Reshaping an antibody interface on a Reelin domain-containing protein

A proline, the second of a consecutive pair in a surface loop, is the landmark of this site on a Reelin domain-containing protein from Glomeromycetes. Both chains of the starting antibody Fv rest against it. All structures and binding outcomes here are computational estimates, and none has been measured.

Target sequence, possibly a single domain: MKLSVFSFLFHAIFFSSYAYGFYLRDTKIDLYRRDTTIDPNQCTATARESHRSVTVILINEIDYNITYSTHILNWGVWASVACDPSQTIYPSLPINQSETFSAVSNGFLTGTEGKVTFSIDDKKTPPNTFSIYWDNPFSGSNEYSVEMSNTNLYDYQIPPGAGVGDNAVYQVTISKSA

Starting Fv: VH: QVQLQESGAELVRPGASVKLSCKASGYTSTKPISNWVKQRPGQGLEWIGNIRPDNGYTNYNQKFKDKATLTVDKSSNTAYIQLSSPTSEDSAVYYCTRWDGTKAYWGQGTTLTVSA VL: DIQLTQSPALMSASPGEKVTMTCSASSSVLVAYWYQQKPRSSPKPWIYLTDILASGVPARFSGSGSGTSYSLTISSMEAEDAATYYCQQTFSTPYTFGGGTKLELK

Predicted structure:
Amino acid sequence: MKLSVFSFLFHAIFFSSYAYGFYLRDTKIDLYRRDTTIDPNQCTATARESHRSVTVILINEIDYNITYSTHILNWGVWASVACDPSQTIYPSLPINQSETFSAVSNGFLTGTEGKVTFSIDDKKTPPNTFSIYWDNPFSGSNEYSVEMSNTNLYDYQIPPGAGVGDNAVYQVTISKSA
Amino acid sequence: QVQLQESGAELVRPGASVKLSCKASGYTSTKPISNWVKQRPGQGLEWIGNIRPDNGYTNYNQKFKDKATLTVDKSSNTAYIQLSSPTSEDSAVYYCTRWDGTKAYWGQGTTLTVSA
Amino acid sequence: DIQLTQSPALMSASPGEKVTMTCSASSSVLVAYWYQQKPRSSPKPWIYLTDILASGVPARFSGSGSGTSYSLTISSMEAEDAATYYCQQTFSTPYTFGGGTKLELK
Repeated sequence: MKLSVFSFLFHAIFFSSYAYGFYLRDTKIDLYRRDTTIDPNQCTATARESHRSVTVILINEIDYNITYSTHILNWGVWASVACDPSQTIYPSLPINQSETFSAVSNGFLTGTEGKVTFSIDDKKTPPNTFSIYWDNPFSGSNEYSVEMSNTNLYDYQIPPGAGVGDNAVYQVTISKSA
Repeated sequence: QVQLQESGAELVRPGASVKLSCKASGYTSTKPISNWVKQRPGQGLEWIGNIRPDNGYTNYNQKFKDKATLTVDKSSNTAYIQLSSPTSEDSAVYYCTRWDGTKAYWGQGTTLTVSA
Repeated sequence: DIQLTQSPALMSASPGEKVTMTCSASSSVLVAYWYQQKPRSSPKPWIYLTDILASGVPARFSGSGSGTSYSLTISSMEAEDAATYYCQQTFSTPYTFGGGTKLELK
């Protein structure tokens, strides 16, 4: 039995703005690309309303698309659906474009800690990946790291001011190595 | 803590290639980025490009791509900018500025004068 | 290339006055950087990432903005604040600067 088309359609409406849902016959539910233009400034503004937040501005300066792969949120939640990297980096982050995602604290005496993993559509099997880790704790210093699966091919750049304060911002540019 | 020492003022003839230097000391950052910035007298700041000392990777402002060549010497922690075929338009103060992820550091600037 | 337009190009303020200058980008840059430059000196980092004061910058300075519009504010002008202020974007290469706002003591 095929899984129910209604189940897939209902699922897609509540979980995603991905462009790969199905239109039900005679149903005018647009499951694709409801808003392919997510306002990064609104994501940042929403995150700053929280006591603790981390905003990542991801900039693609390599020759390949970057695709969201997975994430872990140990502490906190995405600031909104417009700040969820699985939504904002969809279907991919093209060459010379950027997208923003933000996590916020969601409780008394808490911070946010997480990691997002992306793949680079570089025609390798498996594709090369990178991950961005952050910890903006209620108490203590902020931490972050960027890990690349292949530092011979890819690198990253972060301009000054990264990780400062309760509402920390990380402008992360992904680039080719020399 | 970090100090950037730029090379001294230069007076060159038109067409005579010139190479300016920027030596970093007191530096312990894992991922530095060295930028070069031009300022003509009475004018604003122009970003020329940057270079990563770790691997020599460069980004250029297209305006300067045929004028400037950025290099590094890892062993001396020194960044260089070479200006080809200088003209009077290249007379300016050249700053190096270095990013370490948390702060930006600036050298004192090198004045280049291209004489007739 | 992303152009940054600073306004006004020249302004004056008396001690104690509130000062606001702006930096407008030709497209969204998400954050802006600010530098203070006095005559015969290199630029000094002043504000990182729109609103983070660089080390040693007096608390009377603040930054704000989003998208294409950014501001530097001095809550109460001091004589030492007379300088030229530049904004910069680091969103896409070339990492352009604004044309500067020269702030003079009235």

Numbering runs sequentially along each chain. Antibody residues are marked heavy-chain or light-chain, and unmarked residues, such as the landmark Pro160, are the target's. Each mutant is compared with the parent, the best design up to that point.

Mutant 1. With light-chain p.Tyr33Leu + p.Asp51Ser, predicted affinity is lower than the parent's. In CDR-L1, light-chain Tyr33 lies against Pro159 and Pro160 and hydrogen-bonds to the Pro160 backbone; leucine keeps only the Pro160 packing. In CDR-L2, serine cannot reproduce the salt bridge from light-chain Asp51 to Arg48. Either loss could account for the decline.

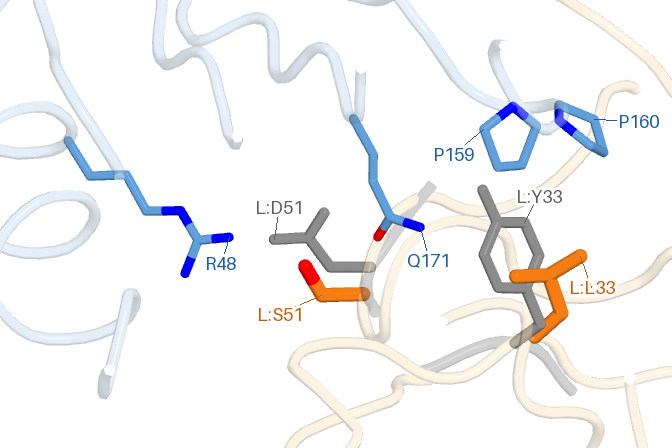
Light-chain p.Tyr33Leu + p.Asp51Ser beside Arg48, Pro159 and Pro160, with old side chains gray, new ones orange and target residues blue. Here and below, any dashes link polar atoms that lie close in one sampled model; the text goes by what most predictions agree on, which may be fewer bonds.

Mutant 2. The binding prediction for heavy-chain p.Ile33Leu + p.Tyr57Lys is a gain. Leucine in CDR-H1 packs against Gln157, as isoleucine does. In CDR-H2, lysine retains the tyrosine's contact with Ser177 but not with Ala178. Elsewhere, the light-chain Thr93 backbone gains a hydrogen bond to Glu61, while heavy-chain Lys31 loses its salt bridge to Asp155. These mixed changes do not clearly explain the gain. Both swaps are carried forward.

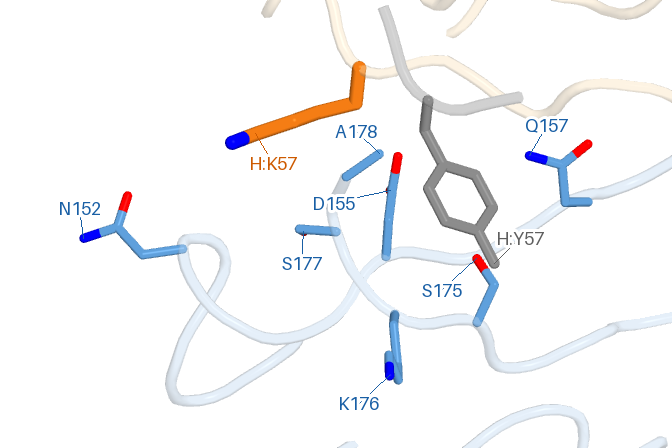
Heavy-chain p.Tyr57Lys near Ser175, Lys176, Ser177 and Ala178.

Mutant 3. For heavy-chain p.Gly101Ser + light-chain p.Ser92Asp, the computed consequence for complex formation is a loss. The CDR-H3 serine preserves the glycine's backbone hydrogen bonds to Gly161 and Ala162, and adds a hydrogen bond to Tyr144 and packing with Ile158. The CDR-L3 aspartate, however, puts a negative charge near Glu61, which light-chain Ser92 only grazes. Repulsion may outweigh the additions, although heavy-chain Arg52 also loses contacts with Asp155 and Tyr156.

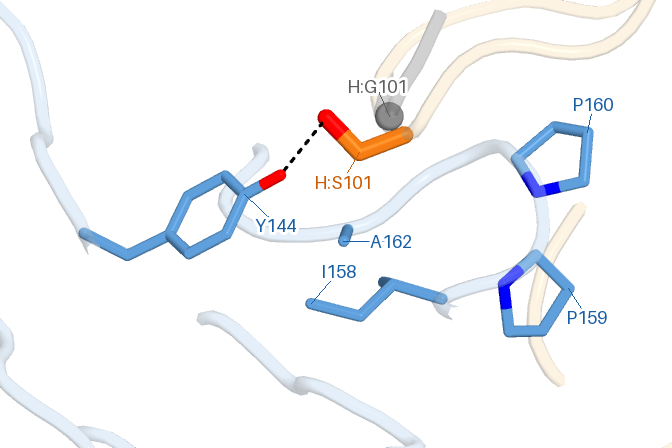
Heavy-chain p.Gly101Ser beside Tyr144, Ile158 and Ala162.

Mutant 4. Carrying heavy-chain p.Lys31Tyr + p.Leu33Trp, the Fv is predicted to bind far more weakly than the parent. The tyrosine packs against Tyr156, which the lysine only brushes, and the tryptophan keeps the Gln157 contact. Both add hydrogen bonds to the target backbone, while heavy-chain Arg52 loses its bond to Tyr156. The contacts hardly explain so large a drop; two bulky rings may crowd CDR-H1.

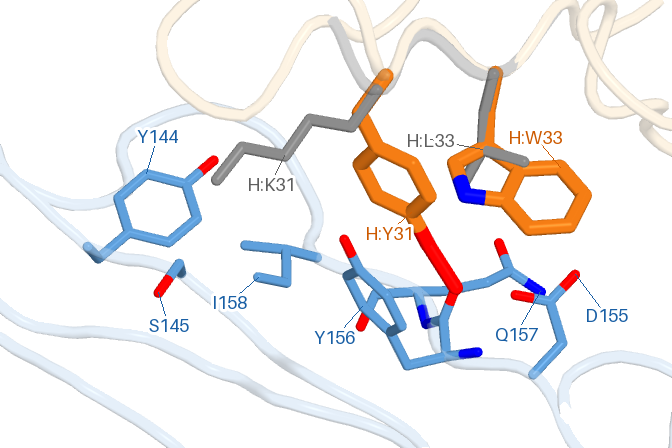
Heavy-chain p.Lys31Tyr + p.Leu33Trp beside Asp155, Tyr156 and Gln157.

Mutant 5. When light-chain p.Tyr48Pro + p.Ser92Asn is examined, the result is a large predicted loss. No reliable bound arrangement emerges, so new contacts cannot be assigned. In the parent, light-chain Tyr48, a framework residue, covers Pro160 and Gly161, whereas light-chain Ser92 is peripheral. Proline removes the aromatic surface and restricts the backbone, making it the likelier cause, though it is not tested alone.

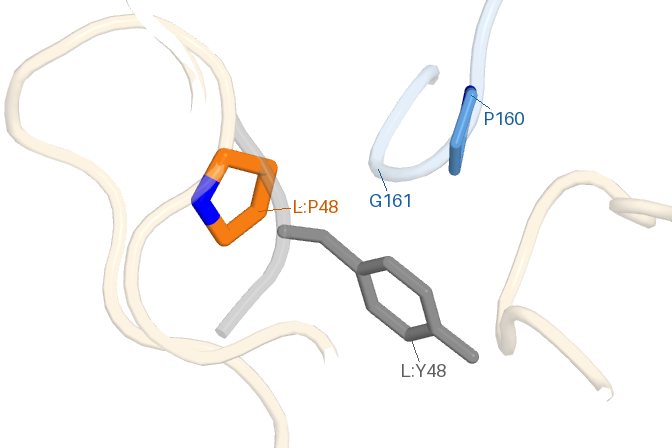
Light-chain p.Tyr48Pro with Pro160 and Gly161.

Mutant 6. Heavy-chain p.Leu33Ser + light-chain p.Asp51Asn has a much lower predicted affinity than the parent. The small serine gives up the leucine's packing with Gln157, and the neutral asparagine gives up the salt bridge to Arg48. That bridge is also missing in mutant 1, which suggests that the charge matters, but each time a second swap shares the responsibility.

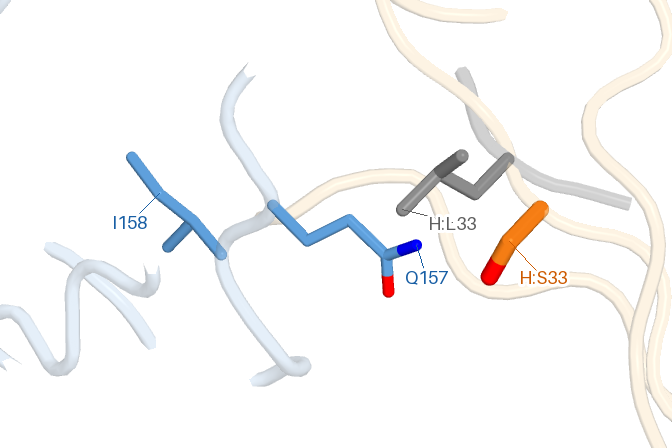
Heavy-chain p.Leu33Ser near Gln157 and Ile158.

Mutant 7. The prediction for light-chain p.Tyr33Phe + p.Thr90Ile is a loss of binding. Phenylalanine still meets Pro159 but loses both the packing and the hydrogen bond at Pro160. In CDR-L3, isoleucine keeps the threonine's Pro159 contact and backbone bond to Gln171, but not its side-chain bond to that glutamine. Each swap removes a hydrogen-bonding hydroxyl, and their effects cannot be separated here.

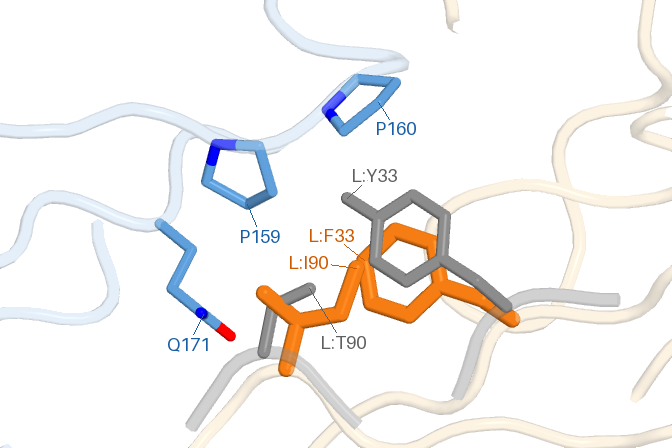
Light-chain p.Tyr33Phe + p.Thr90Ile around Pro159, Pro160 and Gln171.

Mutant 8. Light-chain p.Leu30His + p.Thr90Val improves computed complex formation. The CDR-L1 histidine retains the leucine's packing against Ile57 and adds a hydrogen bond to Ser98, plausibly suiting a patch that mixes nonpolar and polar groups. Valine keeps the Pro159 contact and the backbone bond to Gln171. The threonine hydroxyl thus appears dispensable, shifting suspicion in mutant 7 toward the phenylalanine or the isoleucine's greater bulk. Elsewhere, heavy-chain Lys31 regains its salt bridge, and heavy-chain Lys57 bonds to Ser175 and the Lys176 backbone. This mutant becomes the parent.

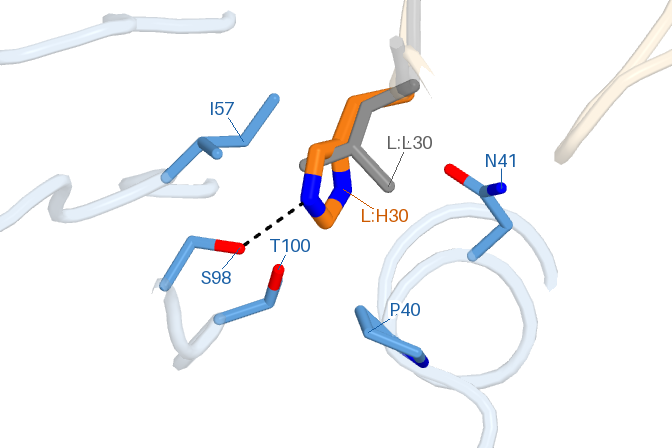
Light-chain p.Leu30His near Pro40, Ile57 and Ser98.

Mutant 9. With heavy-chain p.Thr30Asn + light-chain p.Leu49Asp, the modelled interaction is far weaker than the parent's. Neither threonine nor asparagine at heavy-chain position 30 makes a lasting contact. Light-chain Leu49 in CDR-L2 packs against Gly161 and Val169, whereas aspartate only skims this surface, and heavy-chain Gly101 loses its backbone bonds. A carboxylate is probably costly to strip of water in so nonpolar a spot.

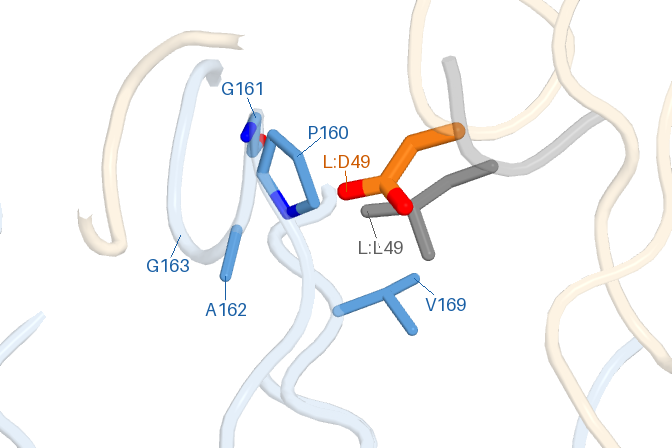
Light-chain p.Leu49Asp beside Pro160, Gly161 and Val169.

Mutant 10. Binding of heavy-chain p.Arg52Lys + light-chain p.Ile52Val is predicted to exceed the parent's. The CDR-H2 lysine keeps the arginine's salt bridge to Asp155 and takes over the Ser175 hydrogen bond from heavy-chain Lys57. The CDR-L2 valine packs against Val164, as isoleucine does, and the heavy-chain Lys31 backbone gains a bond to Gln157. The gain may reflect a finer fit with the same chemistry. Both swaps are retained.

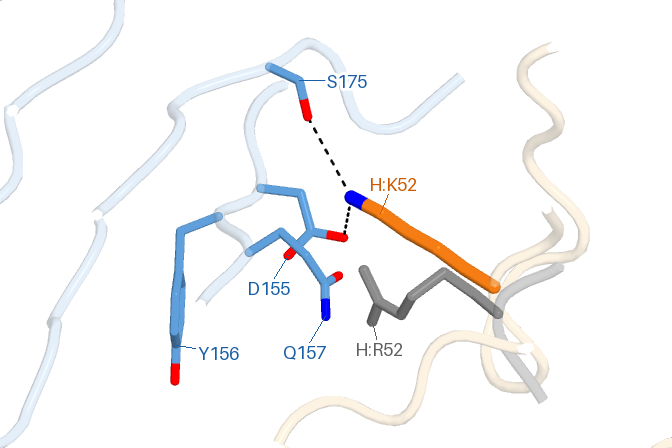
Heavy-chain p.Arg52Lys near Asp155, Gln157 and Ser175.

Mutant 11. The predicted affinity of heavy-chain p.Lys52Arg + p.Gly101Phe is about the same as the parent's. Arginine keeps the Asp155 salt bridge but drops the Ser175 bond. Phenylalanine preserves the glycine's backbone bonds and adds packing with Tyr144, Tyr156 and Ile158. The swaps may offset each other or both be neutral; either way, there seems to be room for a side chain at heavy-chain position 101. The parent stands.

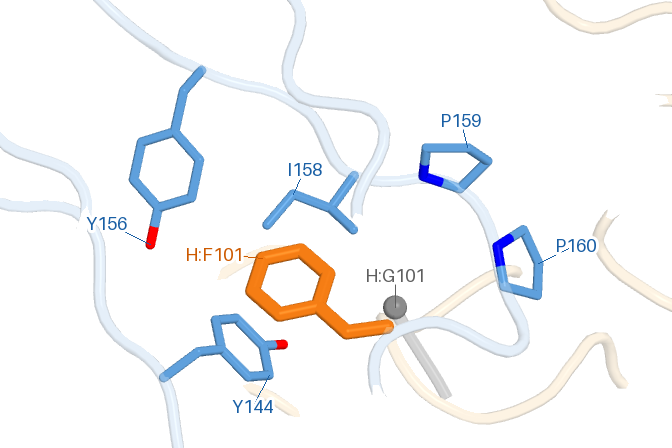
Heavy-chain p.Gly101Phe beside Tyr144, Tyr156 and Ile158.

Mutant 12. For heavy-chain p.Ala104Glu + light-chain p.Phe91Leu, the binding prediction is essentially no change, and neither swap is kept. The CDR-H3 glutamate packs against Pro160, as alanine does. The CDR-L3 leucine holds Ile59 but loses the phenylalanine's contact with Ser98. Heavy-chain Trp99 gains a Gln157 contact, while heavy-chain Gly101 loses its backbone bonds, so their loss alone probably does not explain mutant 9.

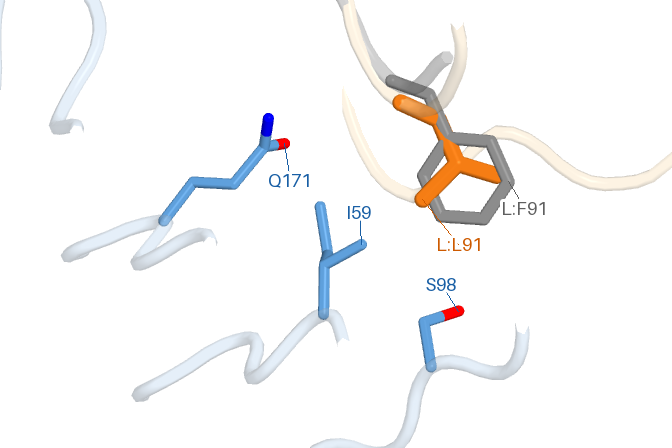
Light-chain p.Phe91Leu near Ile59 and Ser98.

Mutant 13. Heavy-chain p.Leu33Pro + light-chain p.Tyr33Lys severely impairs computed complex formation, and no dependable binding geometry is found. The swaps remove the leucine that meets Gln157 and the tyrosine that holds Pro160. Proline may distort CDR-H1, and a charged, flexible lysine is probably a poor substitute for a ring resting against a proline.

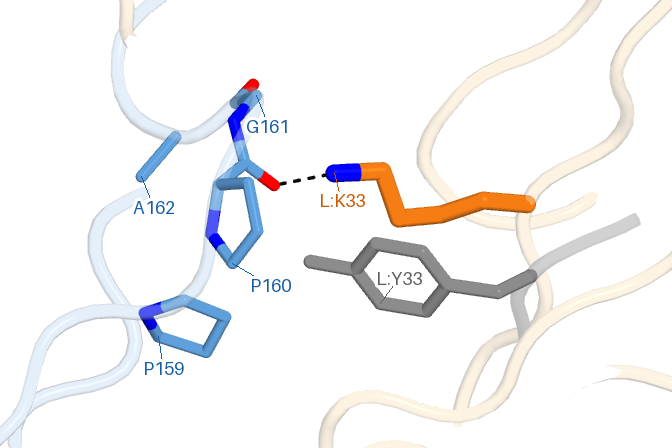
Light-chain p.Tyr33Lys with Pro159, Pro160 and Gly161.

Mutant 14. Carrying heavy-chain p.Thr30Ile + light-chain p.Phe91Ile, the Fv roughly matches the parent in predicted binding and does not replace it. Heavy-chain position 30 stays marginal, grazing Tyr156 instead of Tyr144. The light-chain isoleucine keeps Ile59 and releases Ser98, while light-chain Val31 picks up Ile57. Together with mutant 12, this suggests that light-chain position 91 can be aliphatic or aromatic.

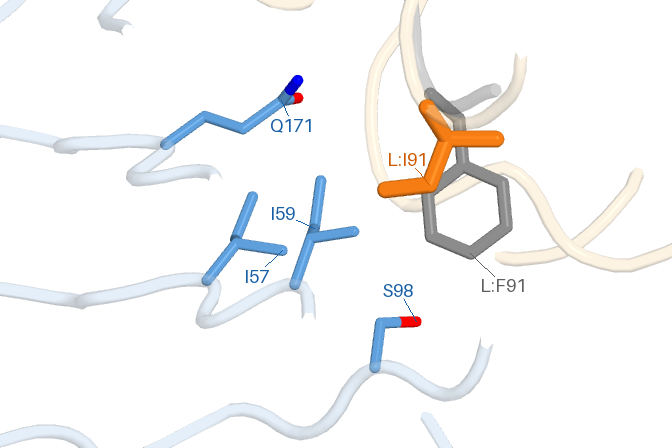
Light-chain p.Phe91Ile near Ile57, Ile59 and Ser98.

Mutant 15. For heavy-chain p.Leu33Asp + light-chain p.Tyr33Lys, the result is a large predicted loss relative to the parent. The complex is again too uncertain for contacts to be read. Charges replace the uncharged side chains that pack against Gln157 and Pro160. The lysine shared with mutant 13 is a natural suspect, but mutants 4 and 6 suggest that heavy-chain position 33 is sensitive too.

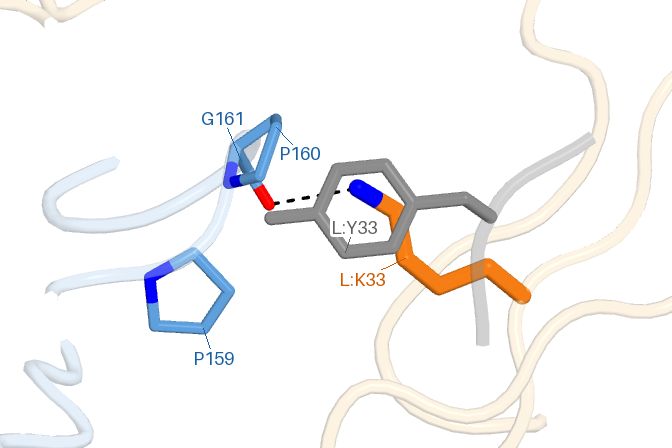
Light-chain p.Tyr33Lys shown alongside Pro159, Pro160 and Gly161.

The best design is mutant 10, which carries heavy-chain p.Ile33Leu + p.Arg52Lys + p.Tyr57Lys and light-chain p.Leu30His + p.Ile52Val + p.Thr90Val. Its interface is modelled with confidence, and its predicted binding is far better than that of the starting Fv.

Final Fv: VH: QVQLQESGAELVRPGASVKLSCKASGYTSTKPLSNWVKQRPGQGLEWIGNIKPDNGKTNYNQKFKDKATLTVDKSSNTAYIQLSSPTSEDSAVYYCTRWDGTKAYWGQGTTLTVSA VL: DIQLTQSPALMSASPGEKVTMTCSASSSVHVAYWYQQKPRSSPKPWIYLTDVLASGVPARFSGSGSGTSYSLTISSMEAEDAATYYCQQVFSTPYTFGGGTKLELK

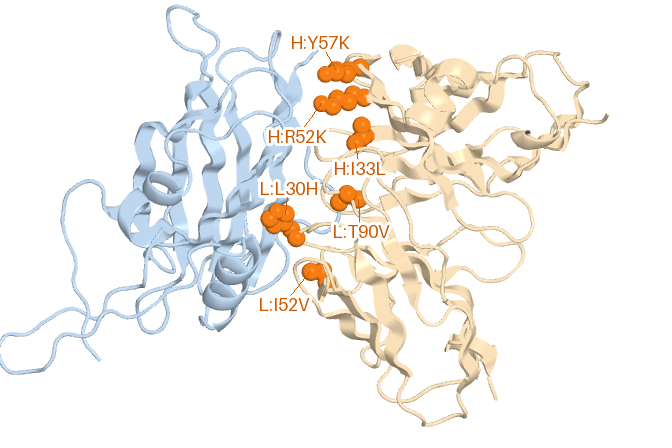
The whole final complex, with the target pale blue, the Fv pale orange and side chains that differ from the start as orange spheres.

For this target, the predictions favor an aromatic and aliphatic cradle around Pro159, Pro160 and Gly161, built from heavy-chain Trp99 and light-chain Tyr33, Tyr48, Leu49 and Val90, with CDR-H3 bonding backbone to backbone along the loop. Around it they favor complementary charges: heavy-chain Lys31 and Lys52 facing Asp155, and light-chain Asp51 facing Arg48. Leucine at heavy-chain position 33 suits Gln157, lysine at heavy-chain position 57 reaches the Lys176 backbone, and histidine at light-chain position 30 serves both Ile57 and Ser98. Light-chain positions 52 and 91 accept several nonpolar side chains against Val164 and Ile59, respectively.

Since every swap is tested with a partner, individual preferences remain inferences. On that footing, the predictions argue against replacing light-chain Tyr33 or Tyr48, putting a charge at light-chain position 49, neutralizing light-chain Asp51, or bringing an acid near Glu61. They also disfavor a bulky, small polar, acidic or proline residue at heavy-chain position 33.